The starting design is a 66-residue minibinder that lays its beta strands and adjoining loops against a bacterial DUF4268 domain-containing protein.

Target sequence: MPGQGPARGPGMKASAFLEAVRGHLPALMPEGLRDFRWRQAPSLLQVYYWYPAVHYELWLQRRHGLVELGLHFEGEREHNYRWASLLAGEMPRVLAELGRPAELEEWTGWWTRLHYTLPLSALDEGFARECARHLAHLVAVLQPLLDELRAVHGVPESRSTGPPRVRRHRPAARA

Starting binder: MRKVKYFKSEEELQKFADTKLYSLKGYEKIGEDIDDDDNPVVFILYTNKETGEQELYELILDENRR

Near the binder's N-terminus, Arg2 forms a salt bridge with target Glu57. An acidic stretch from binder Glu32 to Asp37 faces target Lys13, Arg62 and Arg63, while strands 3 and 4 cover target Trp59, Thr108, Trp110 and Trp111. Every structure and effect on binding described here is computed rather than measured. Each mutant is built on the best design so far, the baseline, and compared with it.

## Mutant 1: K25G and E53F

K25G with E53F comes out ahead in the prediction. Binder loop position 25 has no steady target contact before or after. On strand 4, Glu53 rests against target Ser160, whereas Phe53 lies across target Gly75, Glu76, Arg159 and Thr161. The pose shifts, and binder Met1 leaves target Gln40. A ring plausibly suits the neighborhood of Glu76 better than an acid does, but neither substitution is isolated. Both are carried forward.

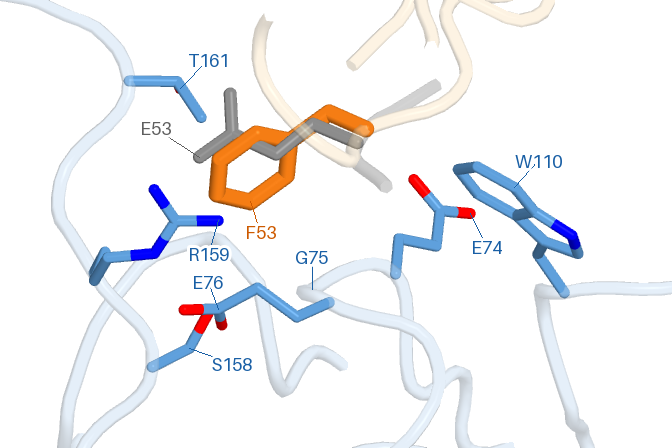
E53F near target Gly75, Glu76, Arg159 and Thr161, with the old side chain gray, the new one orange and target residues blue. Here and below, any dashes link polar atoms that lie close in one sampled model; the text goes by what most predictions agree on, which may be fewer bonds.

## Mutant 2: F43E

F43E is a large predicted loss. Phe43, on binder strand 3, sits against target Trp59, and with glutamate there the binder cannot be placed reliably. The likely cost is putting a charge that needs water where an aromatic ring covered the tryptophan. Phe43 stays.

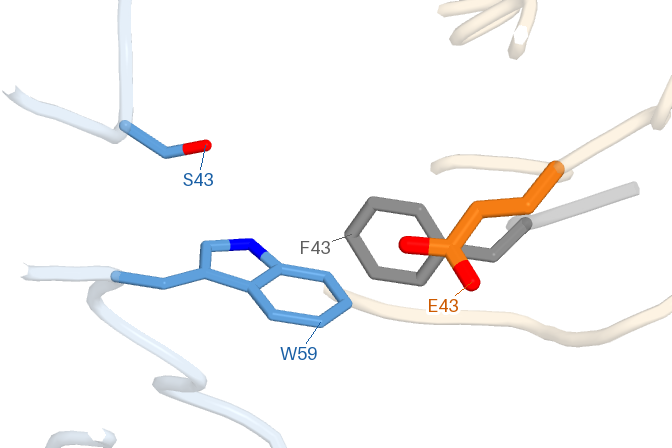
F43E beside target Ser43 and Trp59.

## Mutant 3: D33T

D33T is computed to be strongly unfavorable. On binder strand 2, Asp33 touches target Gln61 and Arg62 and hydrogen bonds to the backbone of Arg62 and Arg63. The mutant has no dependable pose. Aspartate is good at accepting bonds from backbone amides, and neutral, branched threonine probably cannot reproduce that arrangement. The baseline is unchanged.

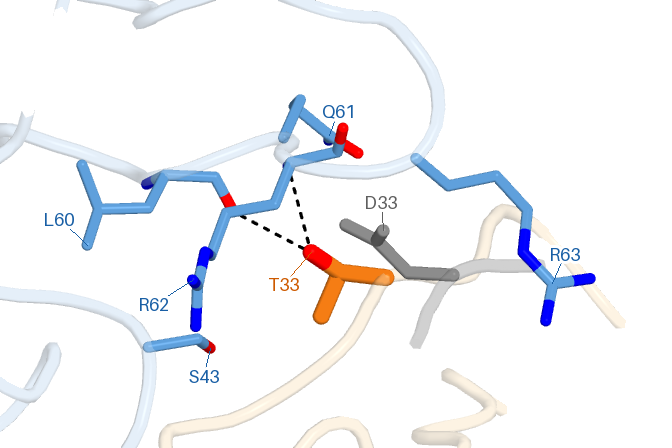
D33T with target Gln61, Arg62 and Arg63.

## Mutant 4: R2M and I34R

With R2M and I34R, the modelled interaction gets much weaker. In the baseline, binder Arg2 lies along target Ala41, Leu44 and Trp59, hydrogen bonds to Ser43 and pairs with Glu57. Met2 contacts target Arg39, Gln40, Ala41, Leu44 and Gln46, but makes neither polar link.

On strand 2, Ile34 only grazes target Arg62 and Arg63, while Arg34 makes a backbone hydrogen bond to Arg62. Some packing appears elsewhere, and binder Asp33 loses target Gln61. Losing Arg2's polar links is a reasonable suspect, though either substitution could contribute. Neither is kept.

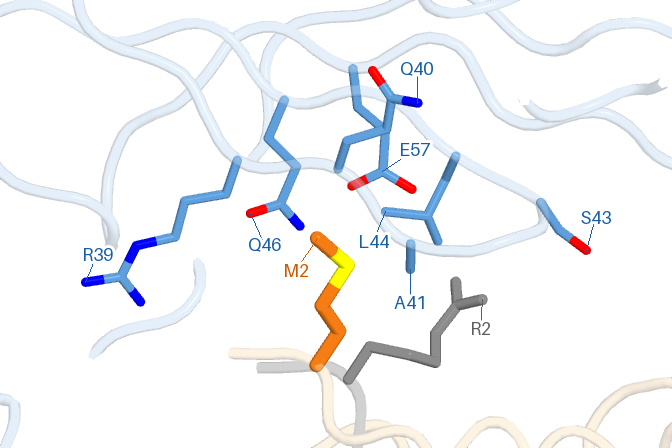
R2M among target Arg39, Ala41, Leu44, Gln46 and Glu57.

## Mutant 5: R2Y and E58S

The R2Y and E58S mutant is far less likely to bind, by the model. It replaces both Arg2 and Glu58, a strand 4 residue that also hydrogen bonds to target Ser43, and no convincing complex emerges. Tyrosine cannot form a salt bridge with target Glu57, and serine may be too short to reach Ser43. Their effects cannot be separated, and both are dropped.

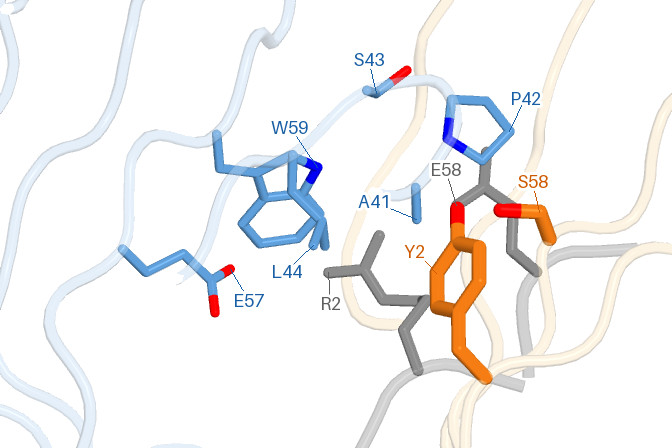
R2Y and E58S around target Pro42, Ser43, Glu57 and Trp59.

## Mutant 6: L56F

L56F comes out far behind in the prediction. Leu56, on binder strand 4, touches target Trp111, and Phe56 keeps that contact while also reaching target Trp59 and Trp107. The contacts do not explain the loss. The rigid ring may fit awkwardly among the tryptophans, since touching more of a surface need not mean fitting it better. Leucine stays.

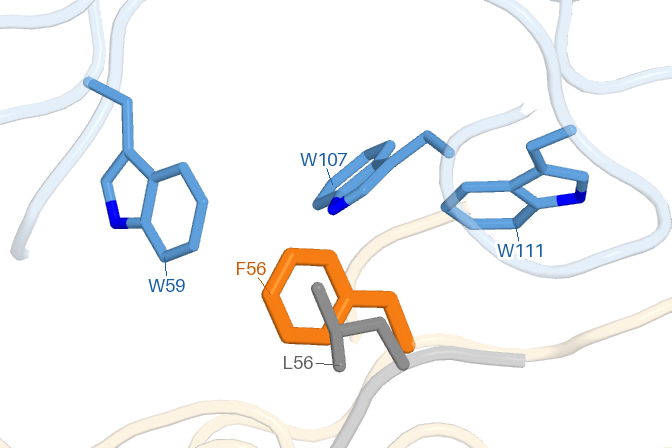
L56F with target Trp59, Trp107 and Trp111.

## Mutant 7: T47D and Q54D

Combining T47D and Q54D gives a large predicted loss. Binder Thr47, on strand 3, leans on target Trp110. Gln54, on strand 4, hydrogen bonds to the side chain and backbone of target Thr108 and lies against Trp110 and Trp111. The mutant finds no reliable placement. Short, charged side chains are probably poor partners for this aromatic patch, though the pair cannot show which matters more. The baseline stands.

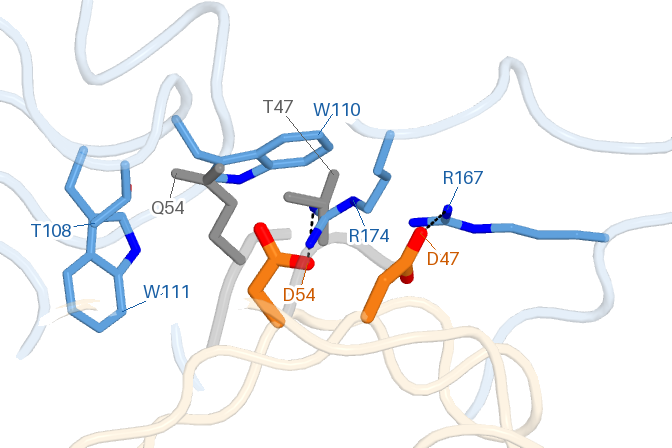
Q54D and T47D near target Thr108, Trp110 and Trp111.

## Mutant 8: R2A and I34V

R2A with I34V is computed to be unfavorable. Binder Ala2 merely brushes target Ala41 and Leu44, giving up arginine's links to Ser43, Glu57 and Trp59. Binder Val34 makes a backbone hydrogen bond to target Arg62. The pose shifts, bringing binder Met1 onto target Gln40 and Ala41 and binder Phe43 onto target Ser43. That resettling may be why the setback is milder than in the earlier position 2 mutants. Neither substitution is retained.

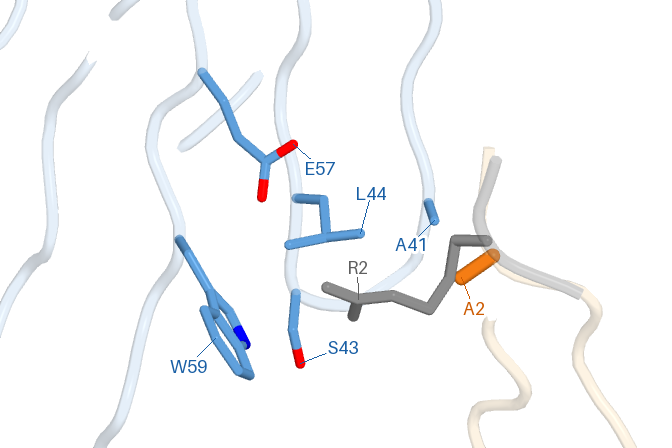
R2A beside target Ala41, Ser43, Leu44 and Glu57.

## Mutant 9: D35E

D35E makes the modelled interaction much weaker. Asp35, on binder strand 2, has only glancing contact with target Arg62, yet lengthening it by one methylene leaves no trustworthy pose. The charge is the same, and the contacts offer no explanation. Asp35 stays.

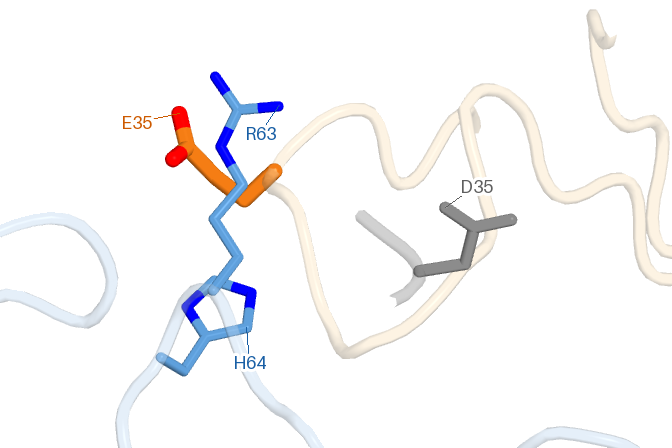
D35E laid onto the earlier design's pose, near target Arg63 and His64.

## Mutant 10: G52I

G52I falls far behind in the prediction. Gly52, on binder strand 4, skims target Glu76, Arg77 and Trp110, and the isoleucine version cannot be positioned with confidence. Glycine allows close approach and backbone angles that a branched residue resists, and either could matter here. The baseline keeps glycine.

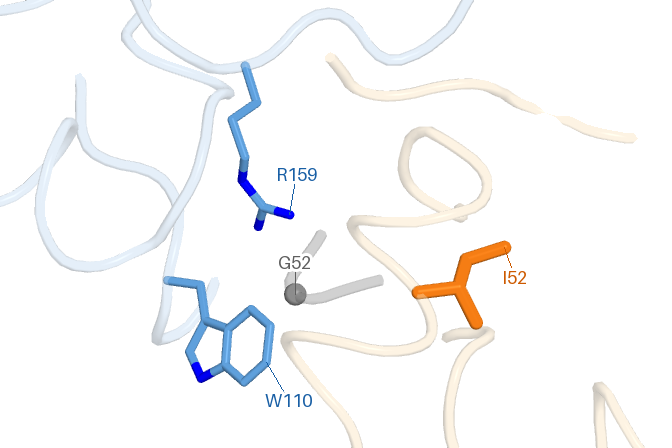
G52I overlaid on the earlier design's pose, with target Trp110 and Arg159.

## Mutant 11: Q54E

By the model, Q54E makes the design much less likely to bind. Binder Glu54 keeps glutamine's hydrogen bond to the side chain of target Thr108 and its contact with Trp110 and Trp111. However, its backbone partners become target Gly109 and Trp110 instead of Thr108, and binder Thr47 loses Trp110. Glutamine can donate a hydrogen bond while a carboxylate only accepts, so the loss may reflect a missing donor or a charge beside the rings. Gln54 is retained.

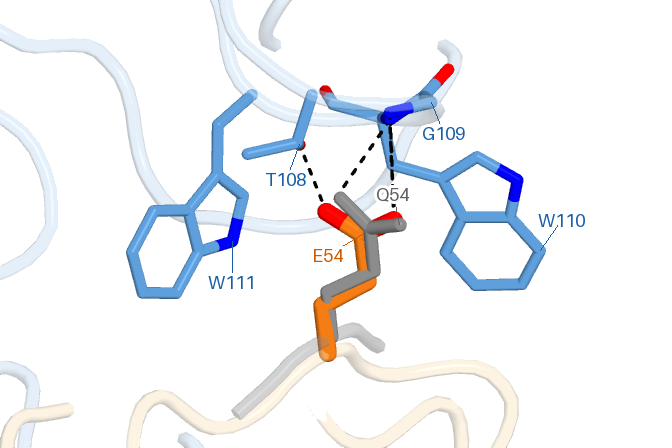
Q54E against target Thr108, Gly109, Trp110 and Trp111.

## Mutant 12: R2Q and D35V

R2Q together with D35V is computed to be highly unfavorable. The binder gives up the positive charge that pairs with target Glu57 and an acid lying close to target Arg62, and no well-defined complex results. Either change could be responsible, and both are discarded.

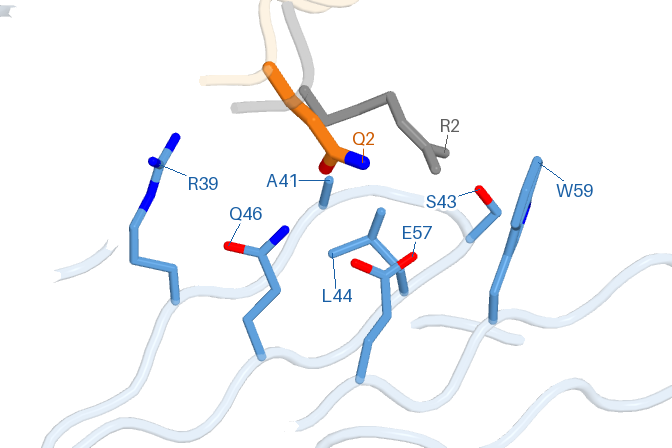
R2Q laid onto the earlier design's pose, near target Ser43, Leu44, Glu57 and Trp59.

## Mutant 13: R2Q

R2Q alone is a large predicted loss. Of arginine's target partners, binder Gln2 keeps only Leu44, losing Ala41, Trp59, the Ser43 hydrogen bond and the Glu57 salt bridge. New contacts from binder Leu45 to target Trp111 and binder Phe53 to target Ser160 do not compensate. This isolates position 2 and suggests that polarity is insufficient without arginine's reach and charge. Arg2 stays.

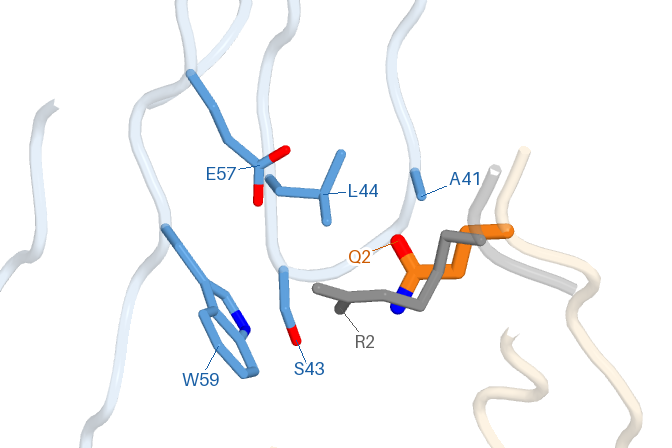
R2Q with target Ala41, Ser43, Leu44, Glu57 and Trp59.

## Mutant 14: F53R

F53R comes out about level in the prediction. Like phenylalanine, binder Arg53 lies against target Gly75, Glu76 and Thr161. It trades packing against target Arg159 for a hydrogen bond to that residue's backbone, and adds a hydrogen bond to Ser158 and a salt bridge with Glu76. Binder Ile60 also meets target Pro42. The new polar links may only repay the cost of taking arginine out of water. The baseline keeps Phe53.

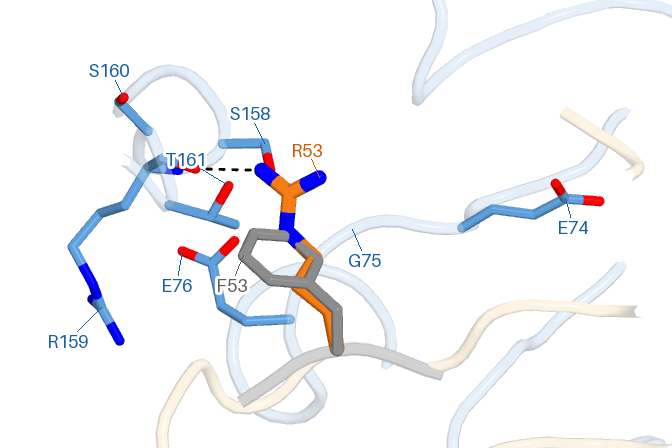
F53R among target Gly75, Glu76, Ser158, Arg159 and Thr161.

## Mutant 15: Q54N

With Q54N, the modelled interaction becomes far weaker. Asparagine keeps the amide on a side chain one methylene shorter, and the binder no longer has a credible pose. It probably cannot reach target Thr108 while lying against Trp110 and Trp111. Taken with Q54E, this suggests that both length and a neutral amide matter, and Gln54 remains.

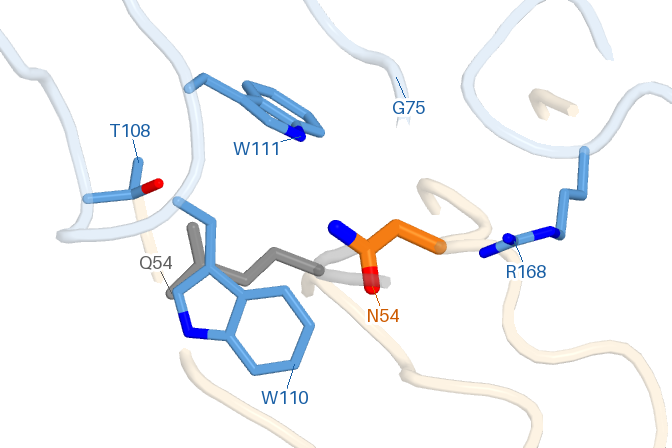
Q54N near target Thr108, Trp110 and Trp111.

## Mutant 16: F43Y

F43Y is a predicted gain. Binder Tyr43 preserves the ring contact with target Trp59 and adds a hydrogen bond to it, while binder Ile34 settles against target Arg62. Given the outcome of F43E, the likely lesson is that a polar group helps here when it comes on an aromatic ring. This mutant becomes the baseline.

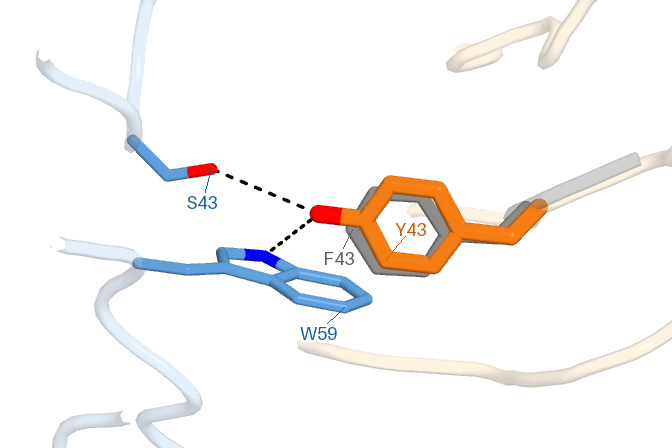
F43Y beside target Ser43 and Trp59.

## Mutant 17: D33T

D33T, now on the Tyr43 baseline, is computed to be strongly unfavorable again. Binder Asp33 contacts target Gln61 and bonds to the backbone of Arg62 and Arg63, and replacing it once more leaves the placement uncertain. The added bond at Trp59 apparently cannot make up for this site. Aspartate is kept.

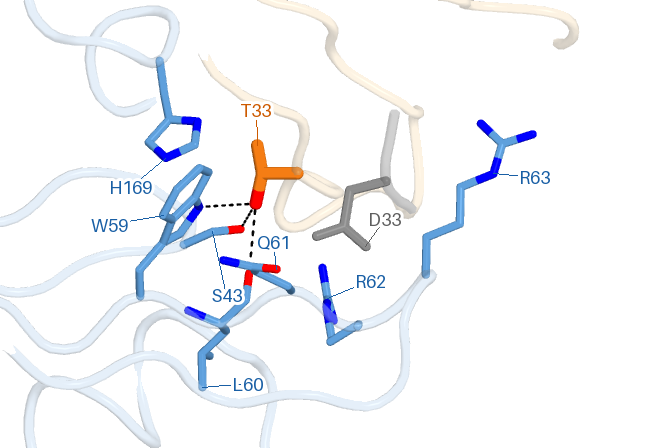
D33T with target Leu60, Gln61, Arg62 and Arg63.

## What this target wants from a binder

The best design overall is mutant 16, which carries K25G, F43Y and E53F. It comes out far ahead of the start in the prediction, and its interface is modelled with confidence.

Final binder: MRKVKYFKSEEELQKFADTKLYSLGGYEKIGEDIDDDDNPVVYILYTNKETGFQELYELILDENRR

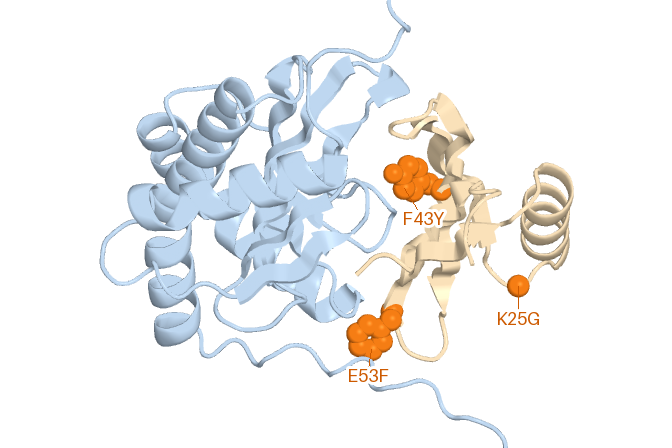
The whole final complex, with the target pale blue, the binder pale orange and side chains that differ from the start as orange spheres.

The predictions favor a few closely matched polar side chains on the binder: arginine at position 2 to reach target Glu57, aspartate at 33 for the backbone of target Arg62 and Arg63, and glutamine at 54 for target Thr108 and the neighboring tryptophans. At binder position 43 they prefer tyrosine, which both covers target Trp59 and hydrogen bonds to it. Position 53 accepts phenylalanine or arginine about equally, each spanning target Gly75, Glu76 and Thr161, although the benefit of replacing glutamate there is never separated from K25G.

The predictions argue against acids at binder positions 43 and 54, which face tryptophans, and against the added bulk of isoleucine for Gly52 or phenylalanine for Leu56. They also call for care with substitutions that look conservative, since D35E, Q54E and Q54N each bring a large computed loss. The one substitution with a predicted gain by itself keeps an existing contact and adds a hydrogen bond to the same partner.